Mutations in an antibody Fv modelled against a streptococcal DUF6429 family protein

The site on this target, a DUF6429 family protein from a Streptococcus species, posed the problem of covering a polar, acidic surface. Its helices were rich in carboxylates, which are costly to strip of water, while the adjoining loops and strand offered some aromatic and aliphatic surface. The binder was an antibody Fv with heavy (HC) and light (LC) chains.

Target sequence: MVKRSAEQAQLDLTLALMYLNRFRERLPKSWGDVKAPYQSWKDYDFDVINQLDEDALIYQSSHRAKYITLTEDGIARAKAILSELEIEDFDF

Starting design: VH: QVQLQESGGDLVKPGGSLRLSCAASGFTFDNYVINWVRQAPGKGLEWLSSIYTFSDDTNYADSVKGRFTISRDNAKNSLYLQMNSLRAEDTAVYYCARRGFDAETGRITAYWGQGTLVTVSS VL: QSALTQPPSASGSPGQSVTISCTGTSSDVGSRFFVSWYQQHPGKAPKLMIYEVSKRPSGVPDRFSGSKSGNTASLTVSGLQAEDEADYFCSSRAAGGVRVFGGGTKLTVL

The predicted pose of the binder on its target:
């Protein structure tokens, strides 16, 4: 088992929390099967948000945006973290 | 295999316009953030803009905001940088680049194109 | 200019170690996570060597290591090889999310 630093844990746990608290906009049915991306609110440490953005695990369109968008890599990483911690996702 | 290739660099006069292209292959284009980054001769790197398919907003460095526009054509798996009101300080090699997460190693990866040279000179 | 400060050059002999410094402020390099290092050979695109201060991407050998103390980050290249002769750039992210880069260090292998 590889011990992770407090700094790495801060990044990992924040990303996992963003994933657990994800939401997406309802799109008009006239758009067909297009799915909105998953988003999460920017209620976390700015240095952490900016690092996750730098690593392409999330996308923030501007410094002042109220939310971030989870990328495909961010979702995959978050799921891996939850699995490692034996945490189940919400029942949808 | 992930590949990025820039094209469209040229010699232009100050005040002119130019459109750069970045062709992407080897990955699901829509699922990644792609960046434009430039490097003036003998200088360091400067991030310019990022795009993600589902974002309504794009992100620009202050040095190019209002003059440069990033866009994407999903059908052609291509990214574009429209450059207007060009200045001498825009002379640089322009790269498209992305990062990714390697699930097997748990580490970040990085991919860069070869670059395309833009020269702005009288 | 909020550029990061690097020495313009560094050198070492084959098999030895060299350390390249990157000095910023408490709001960029001094923040916990915001240091990357790039290697660039002449005429080539930059290659990411270090991210998040000390982590290596896949395929980067462990003789490249990163660290920081206070507002100064360091890239250490051990076991120097001729192929390590290149320009090395640090980067960080300042307050407001602004991306900042160093001016580069030319590493010569003697």
């Amino acid at each position: 088992m590889v011990k992770r630093s407090a700094e790495q844990a801060q990044l990992d746990l924040t990303l996992a929390l963003m994933y657990l608290n994800r939401f997406r906009e309802r799109l008009p049915k006239s758009w067909g099967d297009v799915k909105a991306p998953y988003q999460s609110w920017k209620d976390y440490d700015f240095d952490v948000i900016n690092q996750l953005d730098e690593d392409a695990l999330i996308y923030q369109s501007s410094h002042r945006a109220k939310y971030i968008t989870l990328t495909e890599d961010g979702i995959a990483r978050a799921k891996a973290i939850l699995s490692e911690l034996e945490i189940e996702d919400f029942d949808f | 295999q992930v590949q990025l290739q820039e094209s469209g660099g040229d010699l232009v006069k100050p005040g002119g316009s130019l459109r750069l292209s970045c062709a992407a292959s080897g990955f699901t284009f829509d699922n990644y953030v792609i960046n434009w980054v430039r490097q003036a001769p003998g200088k360091g790197l400067e991030w310019l803009s990022s795009i993600y398919t589902f974002s309504d907003d794009t992100n620009y460095a202050d040095s190019v905001k209002g003059r440069f526009t990033i866009s994407r054509d999903n059908a052609k798996n291509s990214l574009y940088l429209q450059m207007n009101s060009l200045r001498a300080e825009d002379t640089a090699v322009y790269y498209c680049a992305r990062r990714g997460f390697d699930a097997e190693t748990g580490r970040i990866t990085a991919y860069w194109g070869q670059g395309t040279l833009v020269t702005v000179s009288s | 200019q909020s550029a990061l400060t690097q020495p313009p050059s560094a050198s070492g002999s084959p098999g030895q170690s060299v350390t390249i410094s990157c000095t910023g402020t408490s709001s960029d390099v001094g923040s916990r996570f915001f240091v990357s290092w790039y290697q660039q050979h002449p005429g080539k695109a930059p290659k990411l060597m270090i991210y998040e201060v000390s982590k290596r991407p896949s395929g980067v050998p462990d003789r490249f290591s990163g660290s920081k103390s206070g507002n100064t980050a360091s890239l250490t290249v051990s076991g120097l090889q001729a192929e390590d002769e290149a320009d090395y750039f640090c980067s960080s992210r300042a307050a407001g999310g602004v991306r900042v880069f160093g001016g580069g260090t030319k590493l010569t292998v003697l």

All structures and outcomes were computed, with each mutation judged by how a structure prediction rated the interface, and none was measured. Numbering runs sequentially along each chain and follows no antibody scheme. Residues marked HC or LC belong to the binder, and unmarked numbered residues to the target. Each variant was made from, and compared with, the baseline, the best design up to that point.

HC Asp57His together with LC Phe34Leu reduced predicted binding. In CDR-H2, HC Asp57 had made a backbone hydrogen bond to Tyr59 and rested against Ser61, while LC Phe34 in CDR-L1 had lain against Asp47, Asn50 and Gln51. The variant could not be placed reliably on the target, and the loss could not be assigned to either mutation.

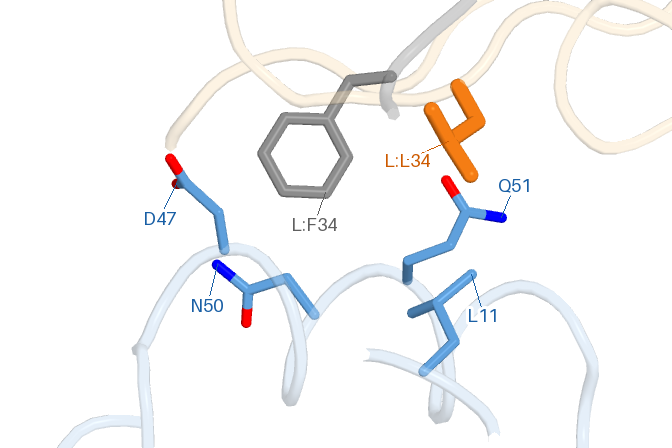
LC Phe34Leu near Leu11, Asp47, Asn50 and Gln51, with the old side chain in gray, the new one in orange and target residues in blue. Only one of the repeated predictions is pictured each time, with dashes for its possible hydrogen bonds; the description keeps to bonds found in a majority of the models.

The framework mutation LC Tyr51Asp was predicted to be harmful. The tyrosine had only grazed Asp55, and the variant had no dependable binding position. Repulsion between the new carboxylate and Asp55 was a plausible cause.

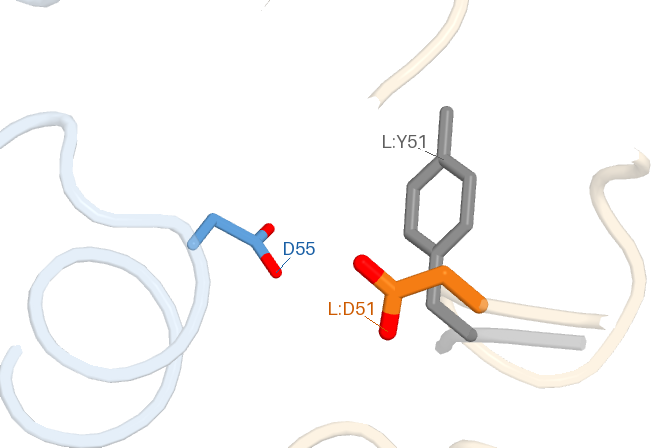
LC Tyr51Asp and Asp55, with the variant laid onto the earlier design's pose.

With HC Arg99Pro, predicted affinity decreased. This CDR-H3 arginine had formed salt bridges with Glu54 and Asp55 and a hydrogen bond to the Glu54 backbone. Proline can supply neither and also constrains the loop, which may explain why the modelled complex became uncertain.

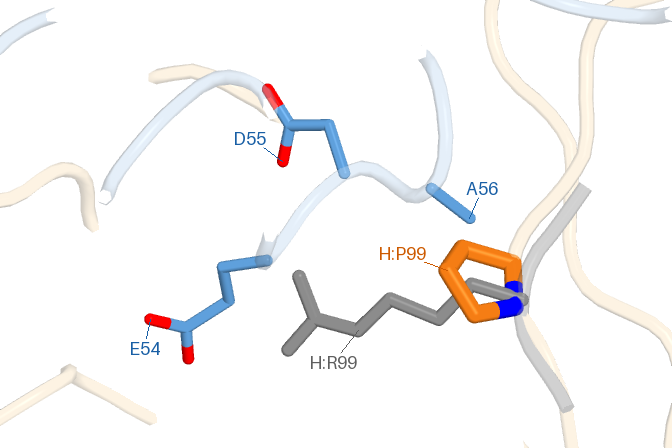
HC Arg99Pro with Glu54, Asp55 and Ala56.

HC Ala110Glu left predicted binding unchanged. Neither side chain at this CDR-H3 position made lasting contact with the target, so the added charge was probably too remote to matter. The mutation was not kept.

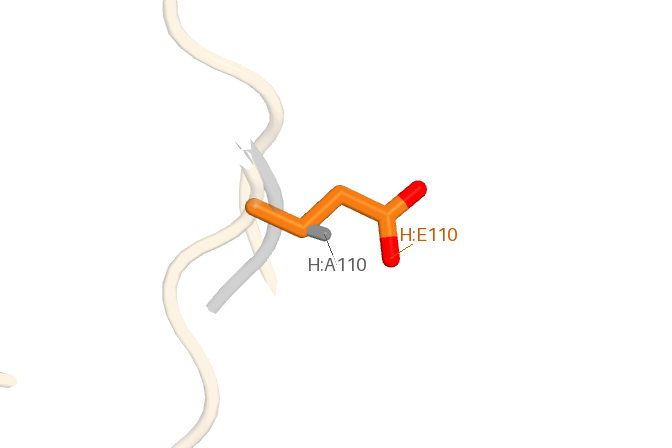
HC Ala110Glu, with no target residue close enough to be drawn.

LC Arg93Asn, in CDR-L3, was predicted to be harmless. Asparagine gave up the salt bridges to Asp53 and Glu54, but preserved the hydrogen bond to the Asn50 backbone and sat against Asn50 and Glu54. Nearby, LC Phe33 lost contact with Glu7, Leu11 and Val48, while LC Phe34 reached Glu7 and Gln8. The charge may have been dispensable because LC Arg99 paired with the same acids. The baseline retained the arginine.

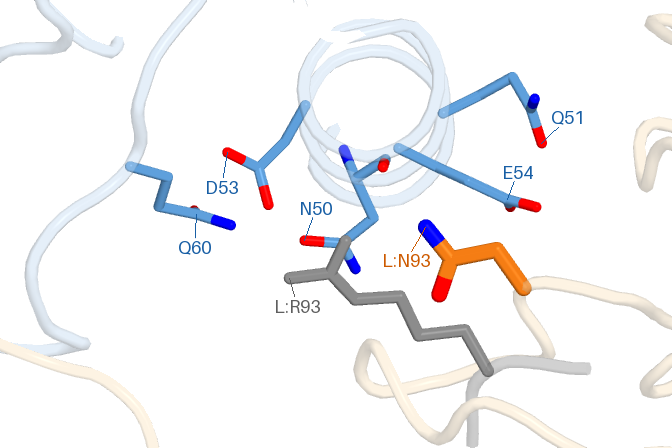
LC Arg93Asn with Asn50, Gln51, Asp53, Glu54 and Gln60.

The variant carrying HC Asp30Ser and HC Ile34Met underperformed in silico. Neither CDR-H1 residue had engaged the target consistently, yet the variant lacked a well-defined pose. The contacts did not explain this, although an indirect effect on loop shape was possible.

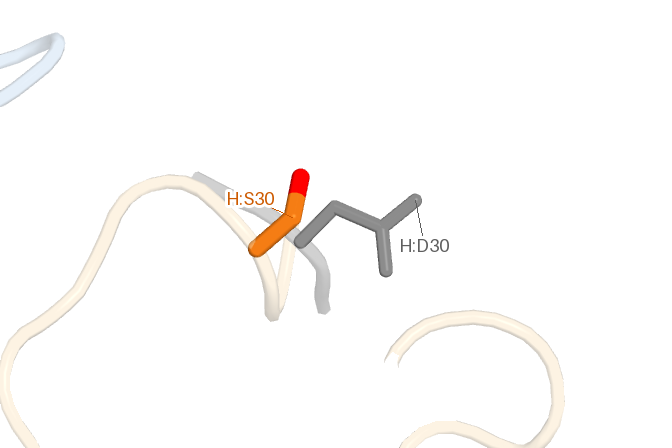
HC Asp30Ser, with the variant laid onto the earlier design's pose and no target residue close enough to be drawn.

Combining HC Tyr32Asn with LC Phe33Ile improved predicted binding. HC Tyr32 had rested on Asp73, whereas asparagine only brushed Glu72 and Asp73. LC Phe33 had spread over Glu7, Leu11, Asp47, Val48 and Gln51, whereas isoleucine made no persistent contact. Elsewhere, HC Asn31 gained a backbone-to-backbone hydrogen bond with Glu72, HC Phe101 reached Ala76, and HC Asp57 replaced HC Ser55 against Tyr59. Removing the rings may have let the Fv settle differently, though neither mutation could be credited alone. Both entered the baseline.

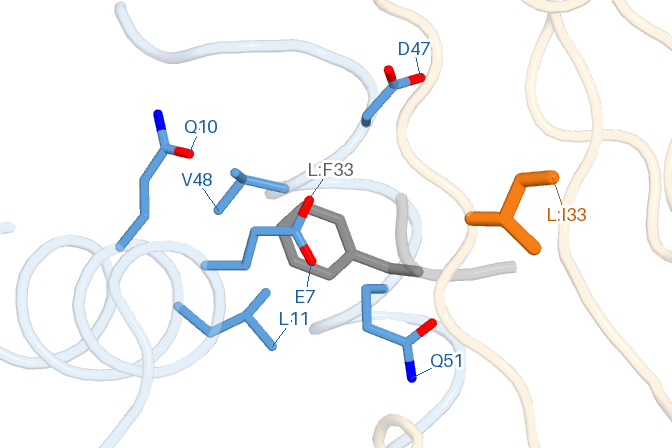
LC Phe33Ile with Glu7, Gln10, Leu11, Asp47, Val48 and Gln51.

LC Tyr51Lys produced a large increase in predicted affinity. The tyrosine had no stable contact in this baseline, but lysine formed a salt bridge with Asp55. LC Glu52 also moved away from Leu11 and the like-charged Asp12, HC Thr28 met Glu72 and LC Lys55 hydrogen-bonded to Gln8, while LC Arg32 lost a salt bridge to Asp45. Taken with the predicted harm from aspartate at the same position, this suggested that charge complementarity with Asp55 drove the gain. The lysine was carried forward.

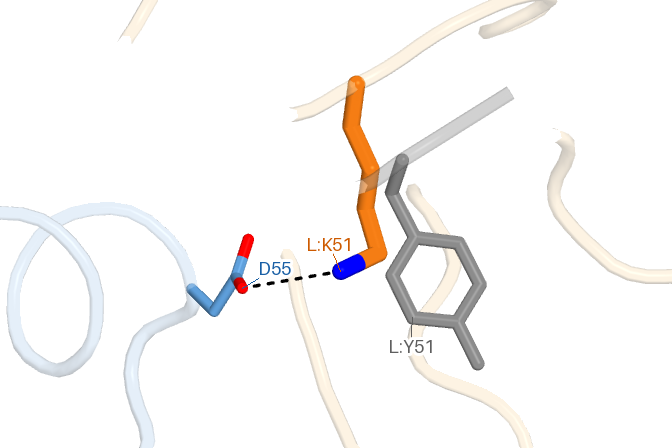
LC Tyr51Lys and Asp55.

The LC Phe34Thr variant was predicted to bind more tightly. Threonine maintained the ring's contacts with Asn50 and Gln51 and added Glu54. LC Ile33 now touched Asp47, and HC Ile108 exchanged Leu57 for Arg77. A small, hydroxyl-bearing side chain probably suited these amides and acids better than a phenyl ring. This variant became the baseline.

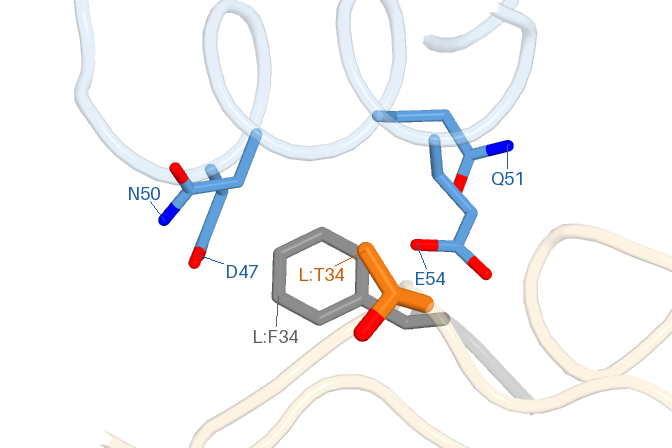
LC Phe34Thr with Asp47, Asn50, Gln51 and Glu54.

Predicted affinity fell sharply when HC Asn31Phe was paired with HC Arg98His. HC Asn31 in CDR-H1 had hydrogen-bonded to Glu72 and the Leu70 backbone, and HC Arg98 in CDR-H3 had formed a salt bridge with Asp73. No reliable complex emerged. Phenylalanine has no side-chain hydrogen-bonding groups and histidine is shorter than arginine and mostly neutral, so either could have contributed.

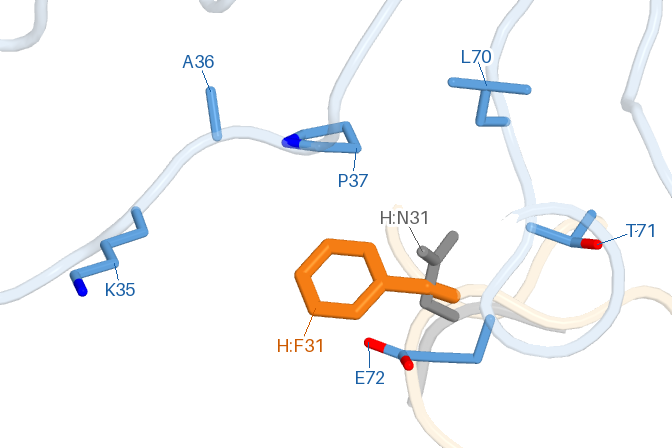
HC Asn31Phe with Lys35, Ala36, Pro37, Leu70, Thr71 and Glu72.

HC Ile108His with LC Ile33Arg was predicted to be very harmful. The CDR-H3 isoleucine had lain against Asp55 and Arg77, and the CDR-L1 isoleucine against Asp47 and Gln51. The variant's placement was uncertain, leaving the responsible mutation unknown. Adding a cation near an acid evidently did not guarantee a gain.

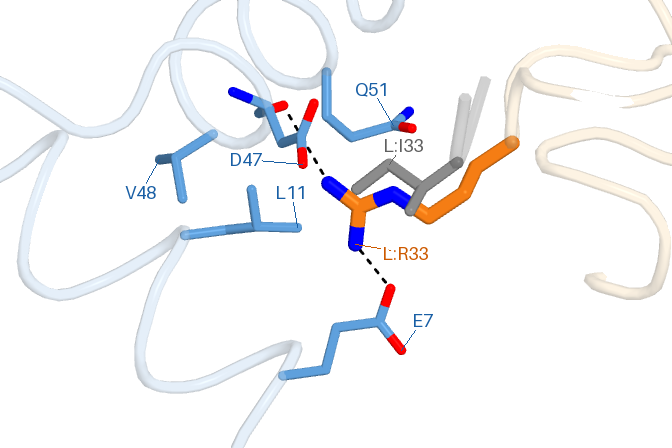
LC Ile33Arg with Glu7, Leu11, Asp47, Val48 and Gln51.

The HC Tyr52Gly variant was predicted to bind more weakly. This CDR-H2 tyrosine had covered Tyr59 and Thr69, whereas glycine scarcely reached Tyr59. HC Phe54 also lost Val34 and Lys35, and HC Asp57 lost its hydrogen bond to Tyr59. New contacts from HC Asn32 to Asp73 and HC Thr53 to Thr69 apparently did not compensate for the missing bulk.

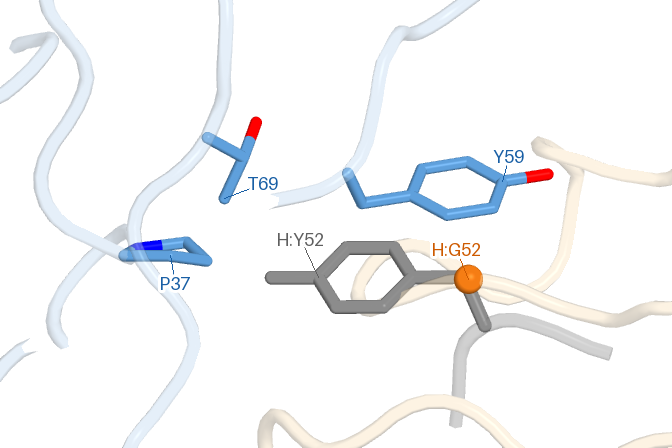
HC Tyr52Gly with Pro37, Tyr59 and Thr69.

HC Ala103Asp, in CDR-H3, decreased predicted affinity. Neither residue touched the target consistently, so the contacts gave no explanation. Longer-range repulsion from the acidic surface or a change in loop conformation remained possible.

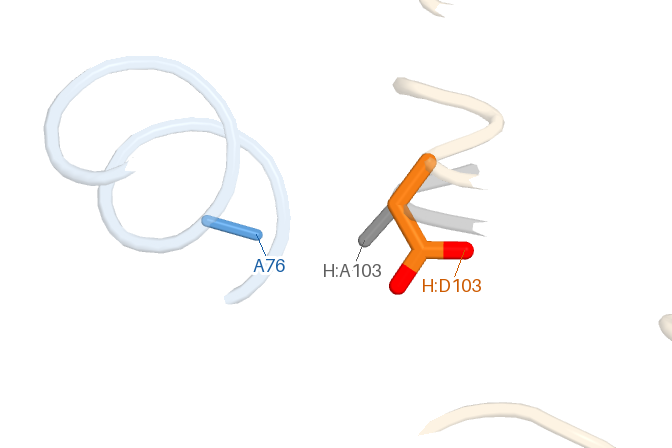
HC Ala103Asp and Ala76.

Together, HC Val33Arg and HC Arg98Lys underperformed in silico. HC Val33 in CDR-H1 had rested on Tyr59, but arginine instead formed a salt bridge with Asp53 and hydrogen bonds to the backbones of Asp53 and Glu54. HC Lys98 preserved the salt bridge to Asp73, while HC Arg99 lost its bridge to Glu54. The new arginine may have competed with HC Arg99, although an effect of the lysine could not be excluded.

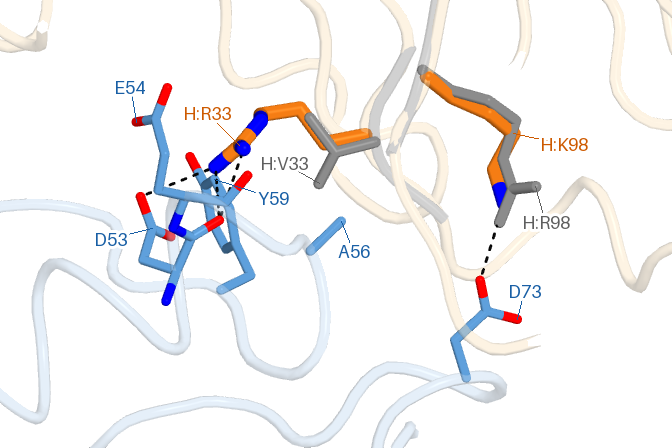
HC Val33Arg and HC Arg98Lys with Asp53, Glu54, Ala56, Tyr59 and Asp73.

Predicted binding was essentially unchanged by HC Tyr52Leu. Leucine covered Tyr59 and Thr69 as tyrosine had, with some rearrangement of the hydrogen bonds made by HC Asn32 and HC Asp57. Set beside the glycine result, this implied that the position needed hydrophobic bulk, with the ring and hydroxyl optional. Tyrosine stayed in the baseline.

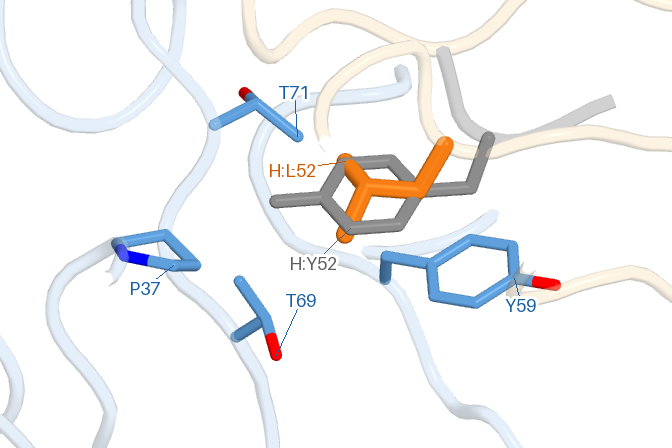
HC Tyr52Leu with Pro37, Tyr59, Thr69 and Thr71.

HC Asn31His performed on a par with the baseline in silico and was not adopted. Histidine kept the backbone-to-backbone hydrogen bond with Glu72, but traded the other contacts with Leu70, Thr71 and Glu72 for a hydrogen bond to the Lys35 backbone and contact with Pro37. The position thus appeared to accept another polar residue, even one with a ring, that found alternative partners.

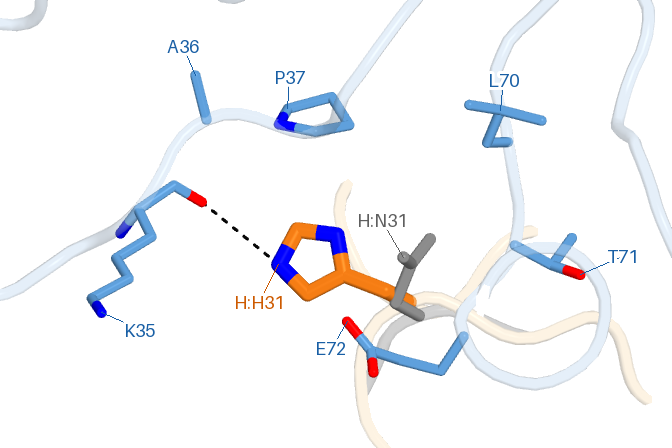
HC Asn31His with Lys35, Ala36, Pro37, Leu70, Thr71 and Glu72.

HC Arg99Ser greatly reduced predicted binding. Serine still touched Asp55 but could not replace the salt bridges to Glu54 and Asp55. HC Phe101 also lost Ala80, and LC Thr34 lost Asn50. Because serine imposes none of proline's backbone restriction, the harm from both pointed to the loss of the long, cationic side chain.

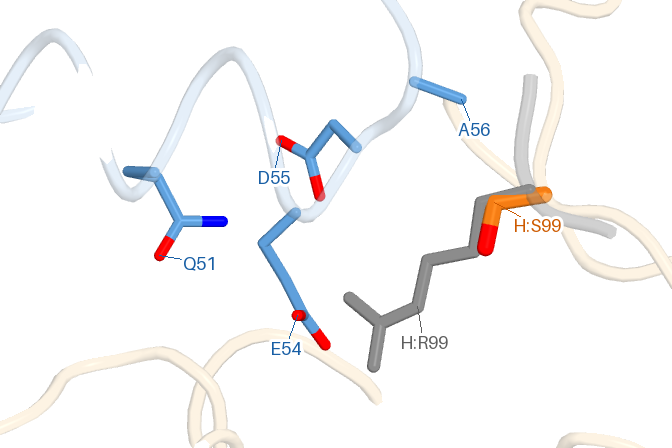
HC Arg99Ser with Gln51, Glu54, Asp55 and Ala56.

The HC Val33Phe variant was predicted to bind far more weakly. Phenylalanine lay against Tyr59 just as valine had, so the contacts did not account for the loss. Limited room was one interpretation, consistent with the decline in the variant that had arginine here.

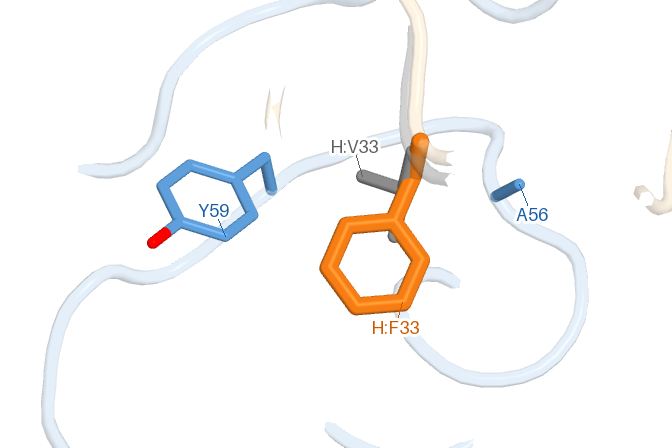
HC Val33Phe with Ala56 and Tyr59.

The best design overall carried HC Tyr32Asn, LC Phe33Ile, LC Phe34Thr and LC Tyr51Lys. Its interface was modelled with confidence, and it far outperformed the starting design in silico.

Final design: VH: QVQLQESGGDLVKPGGSLRLSCAASGFTFDNNVINWVRQAPGKGLEWLSSIYTFSDDTNYADSVKGRFTISRDNAKNSLYLQMNSLRAEDTAVYYCARRGFDAETGRITAYWGQGTLVTVSS VL: QSALTQPPSASGSPGQSVTISCTGTSSDVGSRITVSWYQQHPGKAPKLMIKEVSKRPSGVPDRFSGSKSGNTASLTVSGLQAEDEADYFCSSRAAGGVRVFGGGTKLTVL

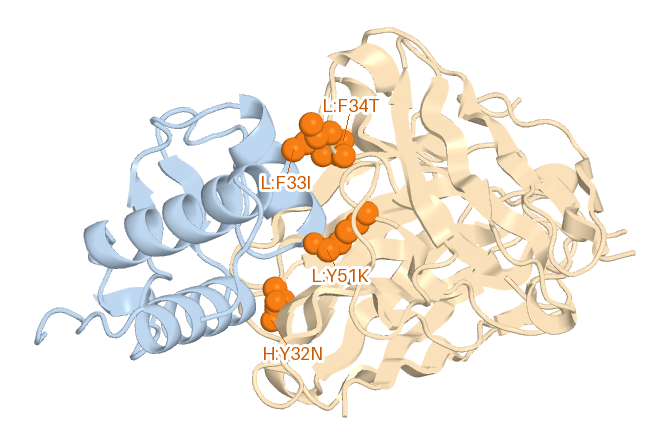
The whole final complex, with the target in pale blue, the binder in pale orange and the side chains that differ from the start as orange spheres.

The predictions favored precisely placed positive charge at Glu54 and Asp55, supplied above all by HC Arg99 and LC Lys51. LC Arg93 and LC Arg99 also paired with this acidic stretch, though the former could be replaced by asparagine in the starting design. At Tyr59 and Thr69, the predictions favored a substantial hydrophobic residue at HC position 52, either tyrosine or leucine, beside the compact HC Val33. Small, polar LC Thr34 was preferred to phenylalanine against Asn50 and Gln51, and HC Asn32 and LC Ile33 were favored as a pair over the original aromatics. Near Glu72, HC position 31 accepted asparagine or histidine. HC Arg98 at Asp73, HC Phe101 along the same helix, HC Ile108 at Asp55 and Arg77, and HC Phe54 on the loop from Val34 to Pro37 also contributed to the modelled interface, but none was tested alone.

The predictions disfavored aspartate at LC position 51 or HC position 103, removal of the HC Arg99 charge, loss of the side chain at HC position 52, and a bulky residue at HC position 33. Extra contacts were not in themselves an advantage, and a new salt bridge accompanied a predicted gain when it added to the existing pairing with Glu54 and Asp55, but a loss when that pairing was disturbed.